The target is C1q and TNF related 5 from Vespertilionidae.

Target sequence: RVALRAPRTLPFPSGLPGPRGEPGPRGEAGPAGAAGPAGECAVPPRSAFSAKRTESREPPPPDAPLPFERVLLNEQGHYDAASGKFTCRVPGVYYFAVHATVYRASLHFDLVKNGESVASFFQFFGGWPKPASLSGGAMVRLEPEDQVWVQVGVGDYVGIYASVKTDSTFSGFLVYSDWHGSPVFA

Starting minibinder sequence: GLEEYEKRKRAEYDKGMAEDREELRKAREDGDEEDVEEVEFQMAWAENLYKLIIAHKRAEAAAQ

All structures and effects on binding described here are computational predictions rather than measurements.

## Variant E6->K

Variant E6->K is predicted to behave as a binder equivalent to the starting design. Position 6 lies in the binder's first helix, where neither glutamate nor lysine makes lasting contact with the target. This probably explains why the charge can be reversed without consequence. E6 is retained.

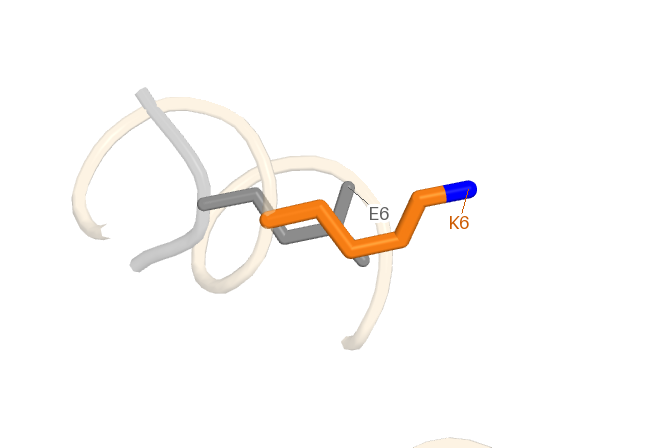
The E6->K site, with the old side chain in gray and the new in orange; target residues, blue in these close-ups, are too distant to appear. Each close-up shows one of several predicted models, with close polar atoms joined by dashes; the text goes by what most predictions agree on, which may be fewer bonds.

## Variant W45->F

Swapping in W45->F is expected to leave binding about as strong as before. From the binder's second helix, W45 packs against target R57, P59, Y103, R104, G159 and Y161. Phenylalanine keeps P59, Y103 and Y161 and adds E58, while giving up the rest. The smaller aromatic ring seems to preserve the essential packing, but it offers no advantage, and W45 stays.

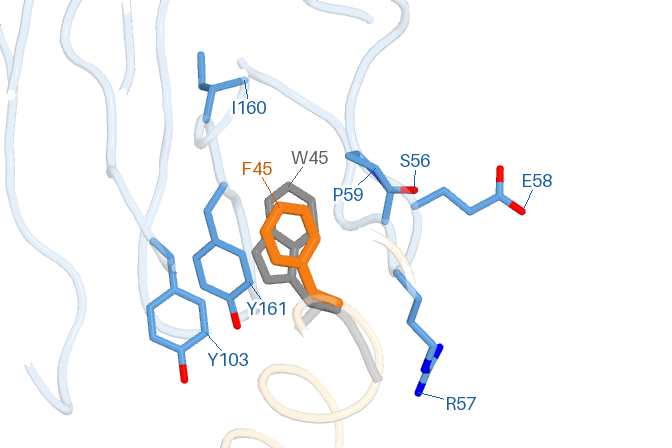
W45->F with target residues S56 to P59, Y103, I160 and Y161.

## Variant F41->V

The model estimates that F41->V boosts binding. F41, in the second helix, lies against target E55, S56, R57, Y161 and S163, whereas valine contacts only Y161 and S163 in this variant. Nearby, binder E34 now packs against target K165, and binder E38 hydrogen-bonds to the backbone of target V164. Less favorably, binder E37 approaches the like-charged target E55, and binder N48 loses its hydrogen bond to target E58.

A smaller side chain may let this stretch of helix settle more closely against the target loop bearing V164 and K165. The substitution is carried forward.

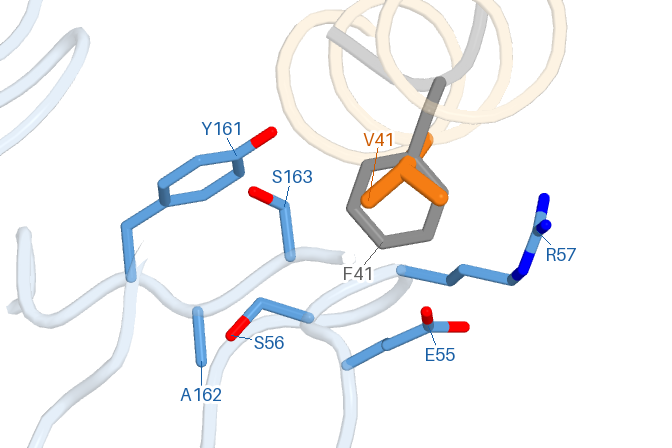
F41->V with target residues E55 to R57 and Y161 to S163.

## Variant A46->N

Carrying A46->N, the binder forms a predicted interaction with the target that is stronger than that of the best design so far. Both alanine and asparagine pack against target R104 from the second helix. A backbone hydrogen bond appears between binder Q42 and R104, while binder V41 loses contact with target S163. The larger, polar asparagine may help position the arginine for this bond, although it forms no hydrogen bond to the target itself. N46 is kept.

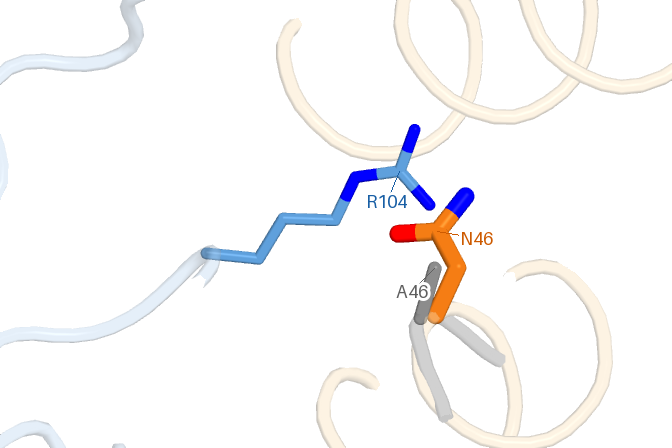
A46->N with target residue R104.

## Variant L52->Y

The predicted effect of L52->Y is to strengthen binding. Leucine, further along the second helix, contacts only target P59. Tyrosine keeps that contact, extends to target G155 and V158, and hydrogen-bonds to the backbone of G155. Binder I53 ceases to pack against target D156.

Tyrosine appears well suited to spanning these two target loops, since its ring can rest on proline and valine while its hydroxyl offers a partner for exposed backbone. Y52 joins V41 and N46 in the best design so far.

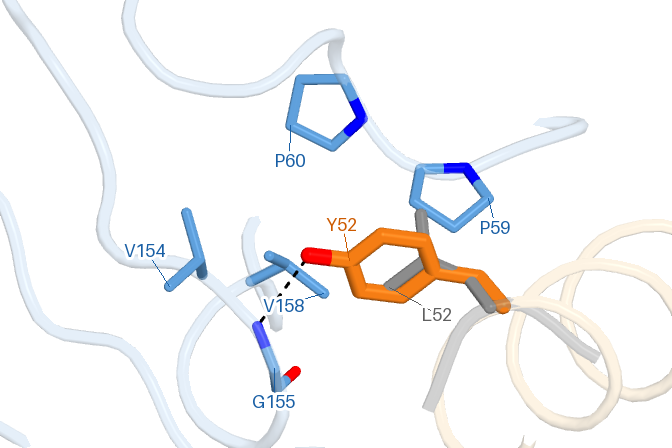
L52->Y with target residues P59, P60, V154, G155 and V158.

## Variant Y52->I

Next to the best design so far, the Y52->I variant is predicted to bind the target less well. Isoleucine retains target P59 but loses the packing against G155 and V158, along with the hydrogen bond. Binder I53 regains target D156, apparently without making up the difference. As with the original leucine, a short hydrophobic side chain seems unable to reach the second loop. Y52 is retained.

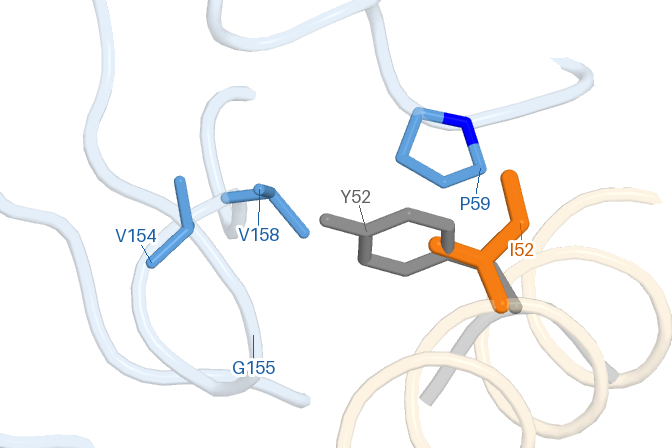
Y52->I with target residues P59, V154, G155 and V158.

## Variant W45->H

Variant W45->H behaves in the prediction as a compromised binder. In the best design so far, W45 packs against target S56, E58, P59, Y103, R104 and G159 to Y161, and hydrogen-bonds to the backbone of Y103. Histidine preserves that bond but no longer reaches E58, P59, G159 or I160.

The surroundings also shift. Binder E19 gains a salt bridge to target R104, and binder N48 and L49 pick up target R57 and V158, respectively. However, the E38–V164 and Q42–R104 hydrogen bonds between binder and target disappear, as does the packing of binder A44 against R57. Because phenylalanine was tolerated in the starting design and kept P59, the likely shortcoming is histidine's smaller, more polar ring. W45 stays.

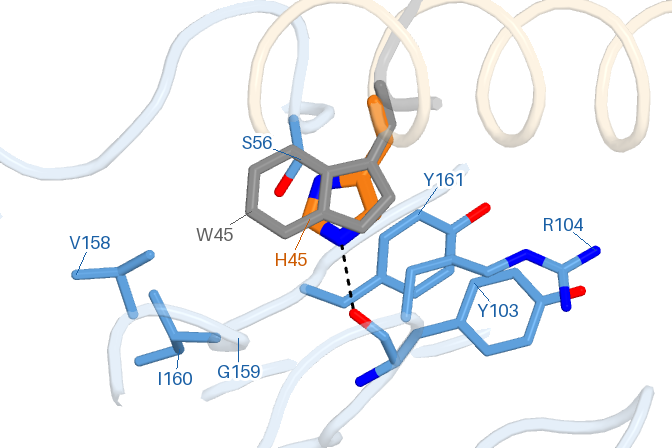
W45->H with target residues S56, Y103, R104 and V158 to Y161.

## Variant E23->Y

Swapping in E23->Y is expected to give an equally good binder. This position in the first helix is peripheral: glutamate only grazes target K130, and tyrosine only grazes target K165. Neither the charge nor the ring seems close enough to matter, and E23 remains.

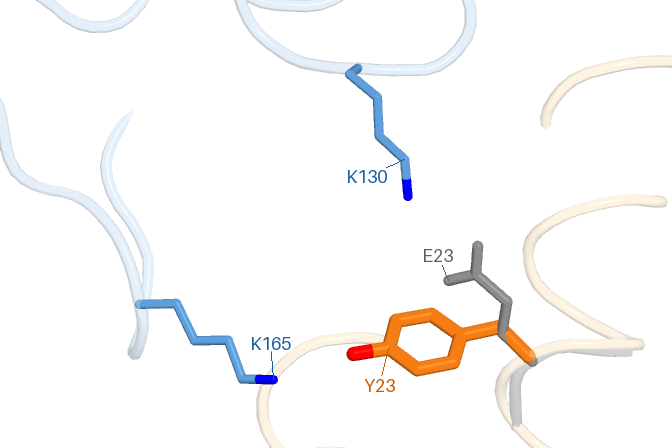
E23->Y with target residues K130 and K165.

## Variant H56->Y

The model estimates that H56->Y leaves binding essentially unchanged. Late in the second helix, histidine and tyrosine both lie against target V154 and G155. The larger ring finds no further partner, which suggests that either residue covers this small patch adequately. H56 is kept.

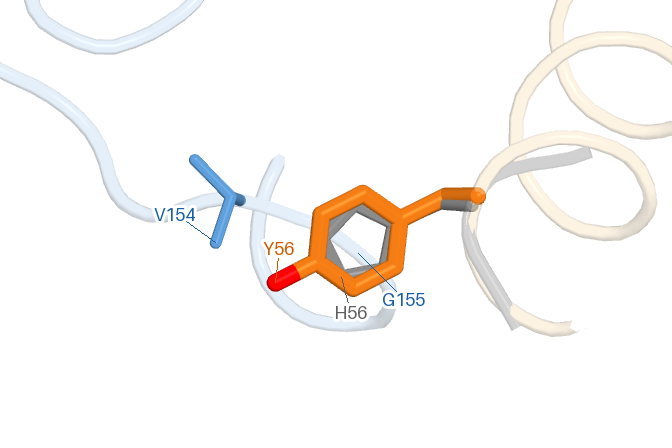
H56->Y with target residues V154 and G155.

## Variant E34->R

Carrying E34->R, the binder forms a predicted interaction that roughly matches that of the best design so far. E34, early in the second helix, packs against target K165. Arginine instead packs against target V164 and hydrogen-bonds to its backbone, while bringing a positive charge close to K165. The new bond and the repulsion may offset each other, or the position may simply contribute little. E34 stays.

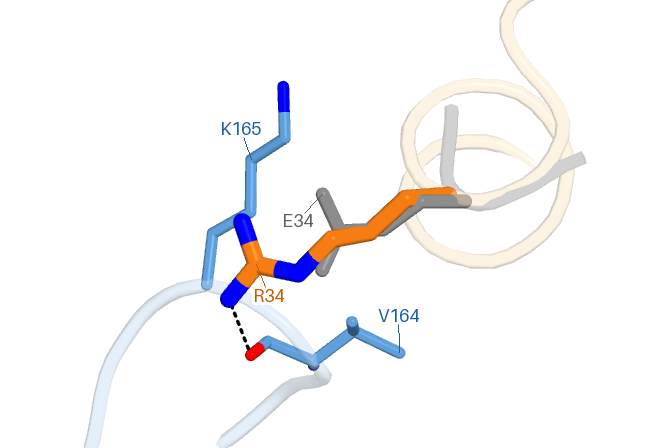
E34->R with target residues V164 and K165.

## Variant L49->M

The predicted effect of L49->M is to weaken binding. Leucine, in the second helix, packs against target P59, R104 and A105. Methionine keeps P59 and A105 but exchanges R104 for V158. Binder W45 gains target P60 and binder N48 recovers its hydrogen bond to target E58, but the backbone hydrogen bond between binder Q42 and R104 is lost.

The branched leucine may support R104 better than the more flexible methionine does. The same Q42 bond appears with A46->N and disappears with W45->H, consistent with a role for R104 in all three outcomes. L49 is retained.

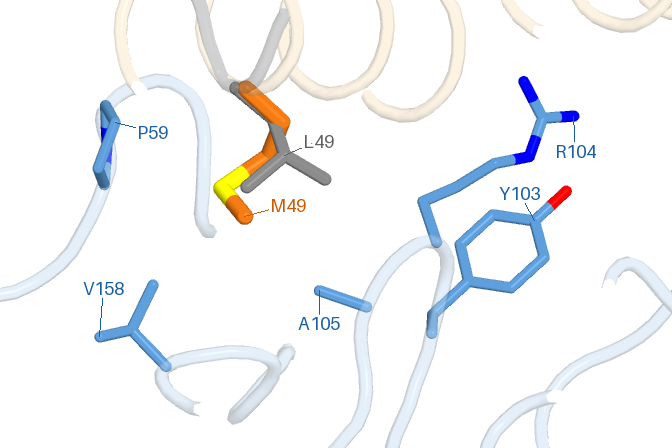
L49->M with target residues P59, Y103 to A105 and V158.

## Variant E34->A

Next to the best design so far, the E34->A variant is predicted to bind about equally well. Alanine gives up the packing against target K165 and only brushes target V164. Since both shortening the side chain and reversing its charge are tolerated, position 34 probably contributes little. The glutamate remains.

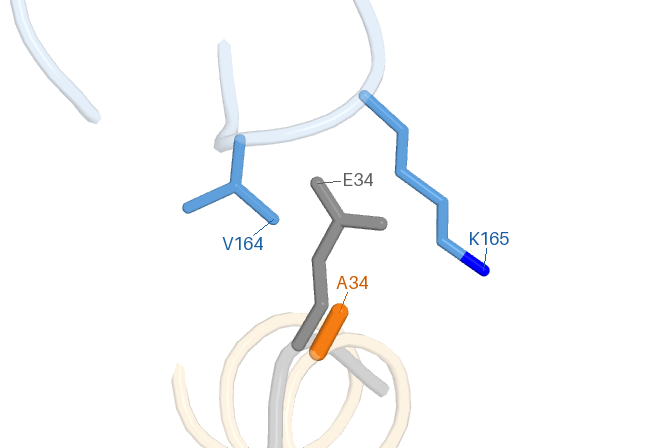
E34->A with target residues V164 and K165.

## Variant E40->H

Variant E40->H is predicted to behave much like the best design so far. Glutamate and histidine at this site in the second helix both make only marginal contact with target R57. With no salt bridge to break, removing the negative charge appears to cost nothing. E40 is kept.

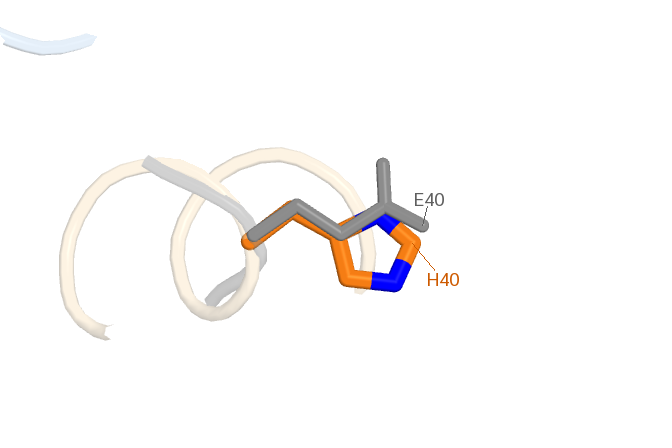
E40->H, with no target residue near enough to be drawn.

## Variant Y52->R

Swapping in Y52->R is expected to leave the design a weaker binder. Arginine packs against target P59 and hydrogen-bonds to the backbones of P59 and P60, and binder I53 again meets target D156. Tyrosine's contacts with target G155 and V158 are gone, however. Length and hydrogen bonding alone thus seem insufficient when the side chain engages only the P59 loop. Y52 stays.

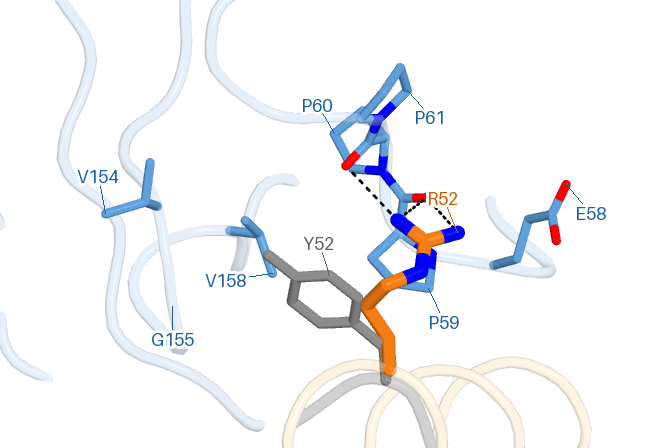
Y52->R with target residues E58 to P61, V154, G155 and V158.

## Variant Y52->E

The model estimates that Y52->E diminishes binding. Glutamate keeps only target P59, losing the packing against G155 and V158 and the backbone hydrogen bond. Target D156 gains contact with binder I53 but loses its packing with binder Y5. A carboxylate is a poor match for proline and valine, though the similar result with isoleucine points to the lost contacts as the shared cause. The tyrosine is retained.

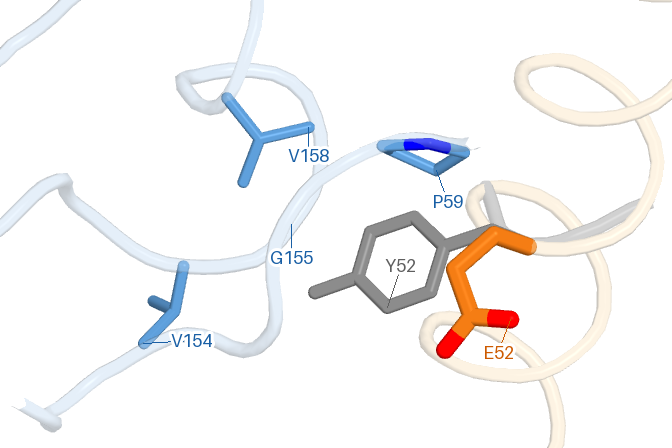
Y52->E with target residues P59, V154, G155 and V158.

## Variant E37->R

Carrying E37->R, the binder is predicted to interact with the target about as strongly as the best design so far. E37, in the second helix, packs against target V164 and sits near the like-charged target E55. Arginine keeps the packing and removes the unfavorable pairing, but forms no salt bridge. The repulsion is therefore probably mild, and E37 remains.

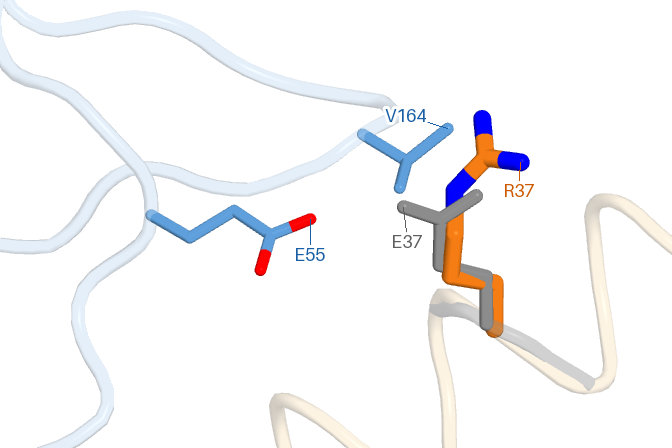
E37->R with target residues E55 and V164.

## Variant Y52->D

The predicted effect of Y52->D is to weaken binding. The short, charged aspartate contacts only target P59, and nothing replaces tyrosine's packing against G155 and V158 or its hydrogen bond. This again suggests that the value of position 52 lies in reaching both loops. Y52 is kept.

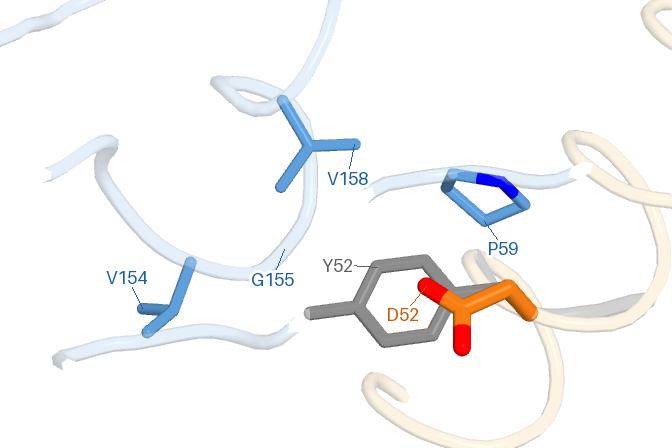
Y52->D with target residues P59, V154, G155 and V158.

## What the predictions favor

The best design overall combines F41->V, A46->N and L52->Y. Its modelled interface is confident, and it is predicted to bind far better than the starting design.

Final sequence: GLEEYEKRKRAEYDKGMAEDREELRKAREDGDEEDVEEVEVQMAWNENLYKYIIAHKRAEAAAQ

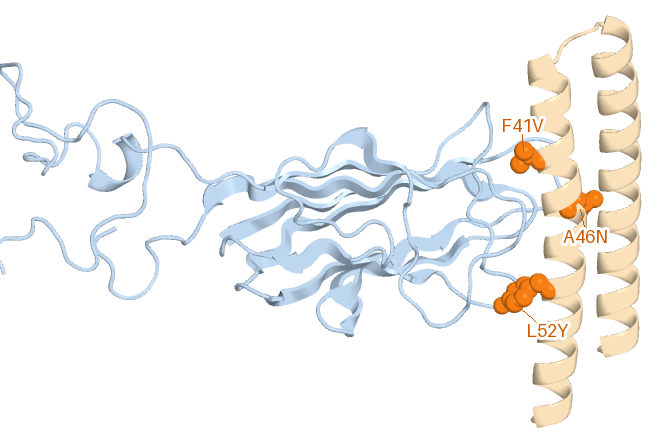
The final complex, with the target in pale blue, the binder in pale orange and the side chains that differ from the start as orange spheres.

The target offers a site made mostly of loops, which the binder engages chiefly through its second helix. At the center, the predictions favor a large hydrophobic aromatic residue at binder position 45, against target P59, Y103 and Y161. They favor tyrosine at 52, linking target P59 to G155 and V158, and the compact valine over phenylalanine at 41. Beside target R104, asparagine is preferred at 46 and leucine at 49.

Polar contacts surround this center. Binder Y5 and K9 engage target D156, binder D20 pairs with R104, binder D35 pairs with K165, and binder E38 hydrogen-bonds to the S163–K165 loop. These binder residues are never substituted, so their importance is inferred from the structure alone. Binder positions 6, 23, 34, 37, 40 and 56 tolerate the substitutions tried without predicted benefit.

The predictions argue against histidine at 45, methionine at 49, and aliphatic or charged replacements for Y52. More generally, they favor side chains that bridge the target's loops while preserving the contacts around R104.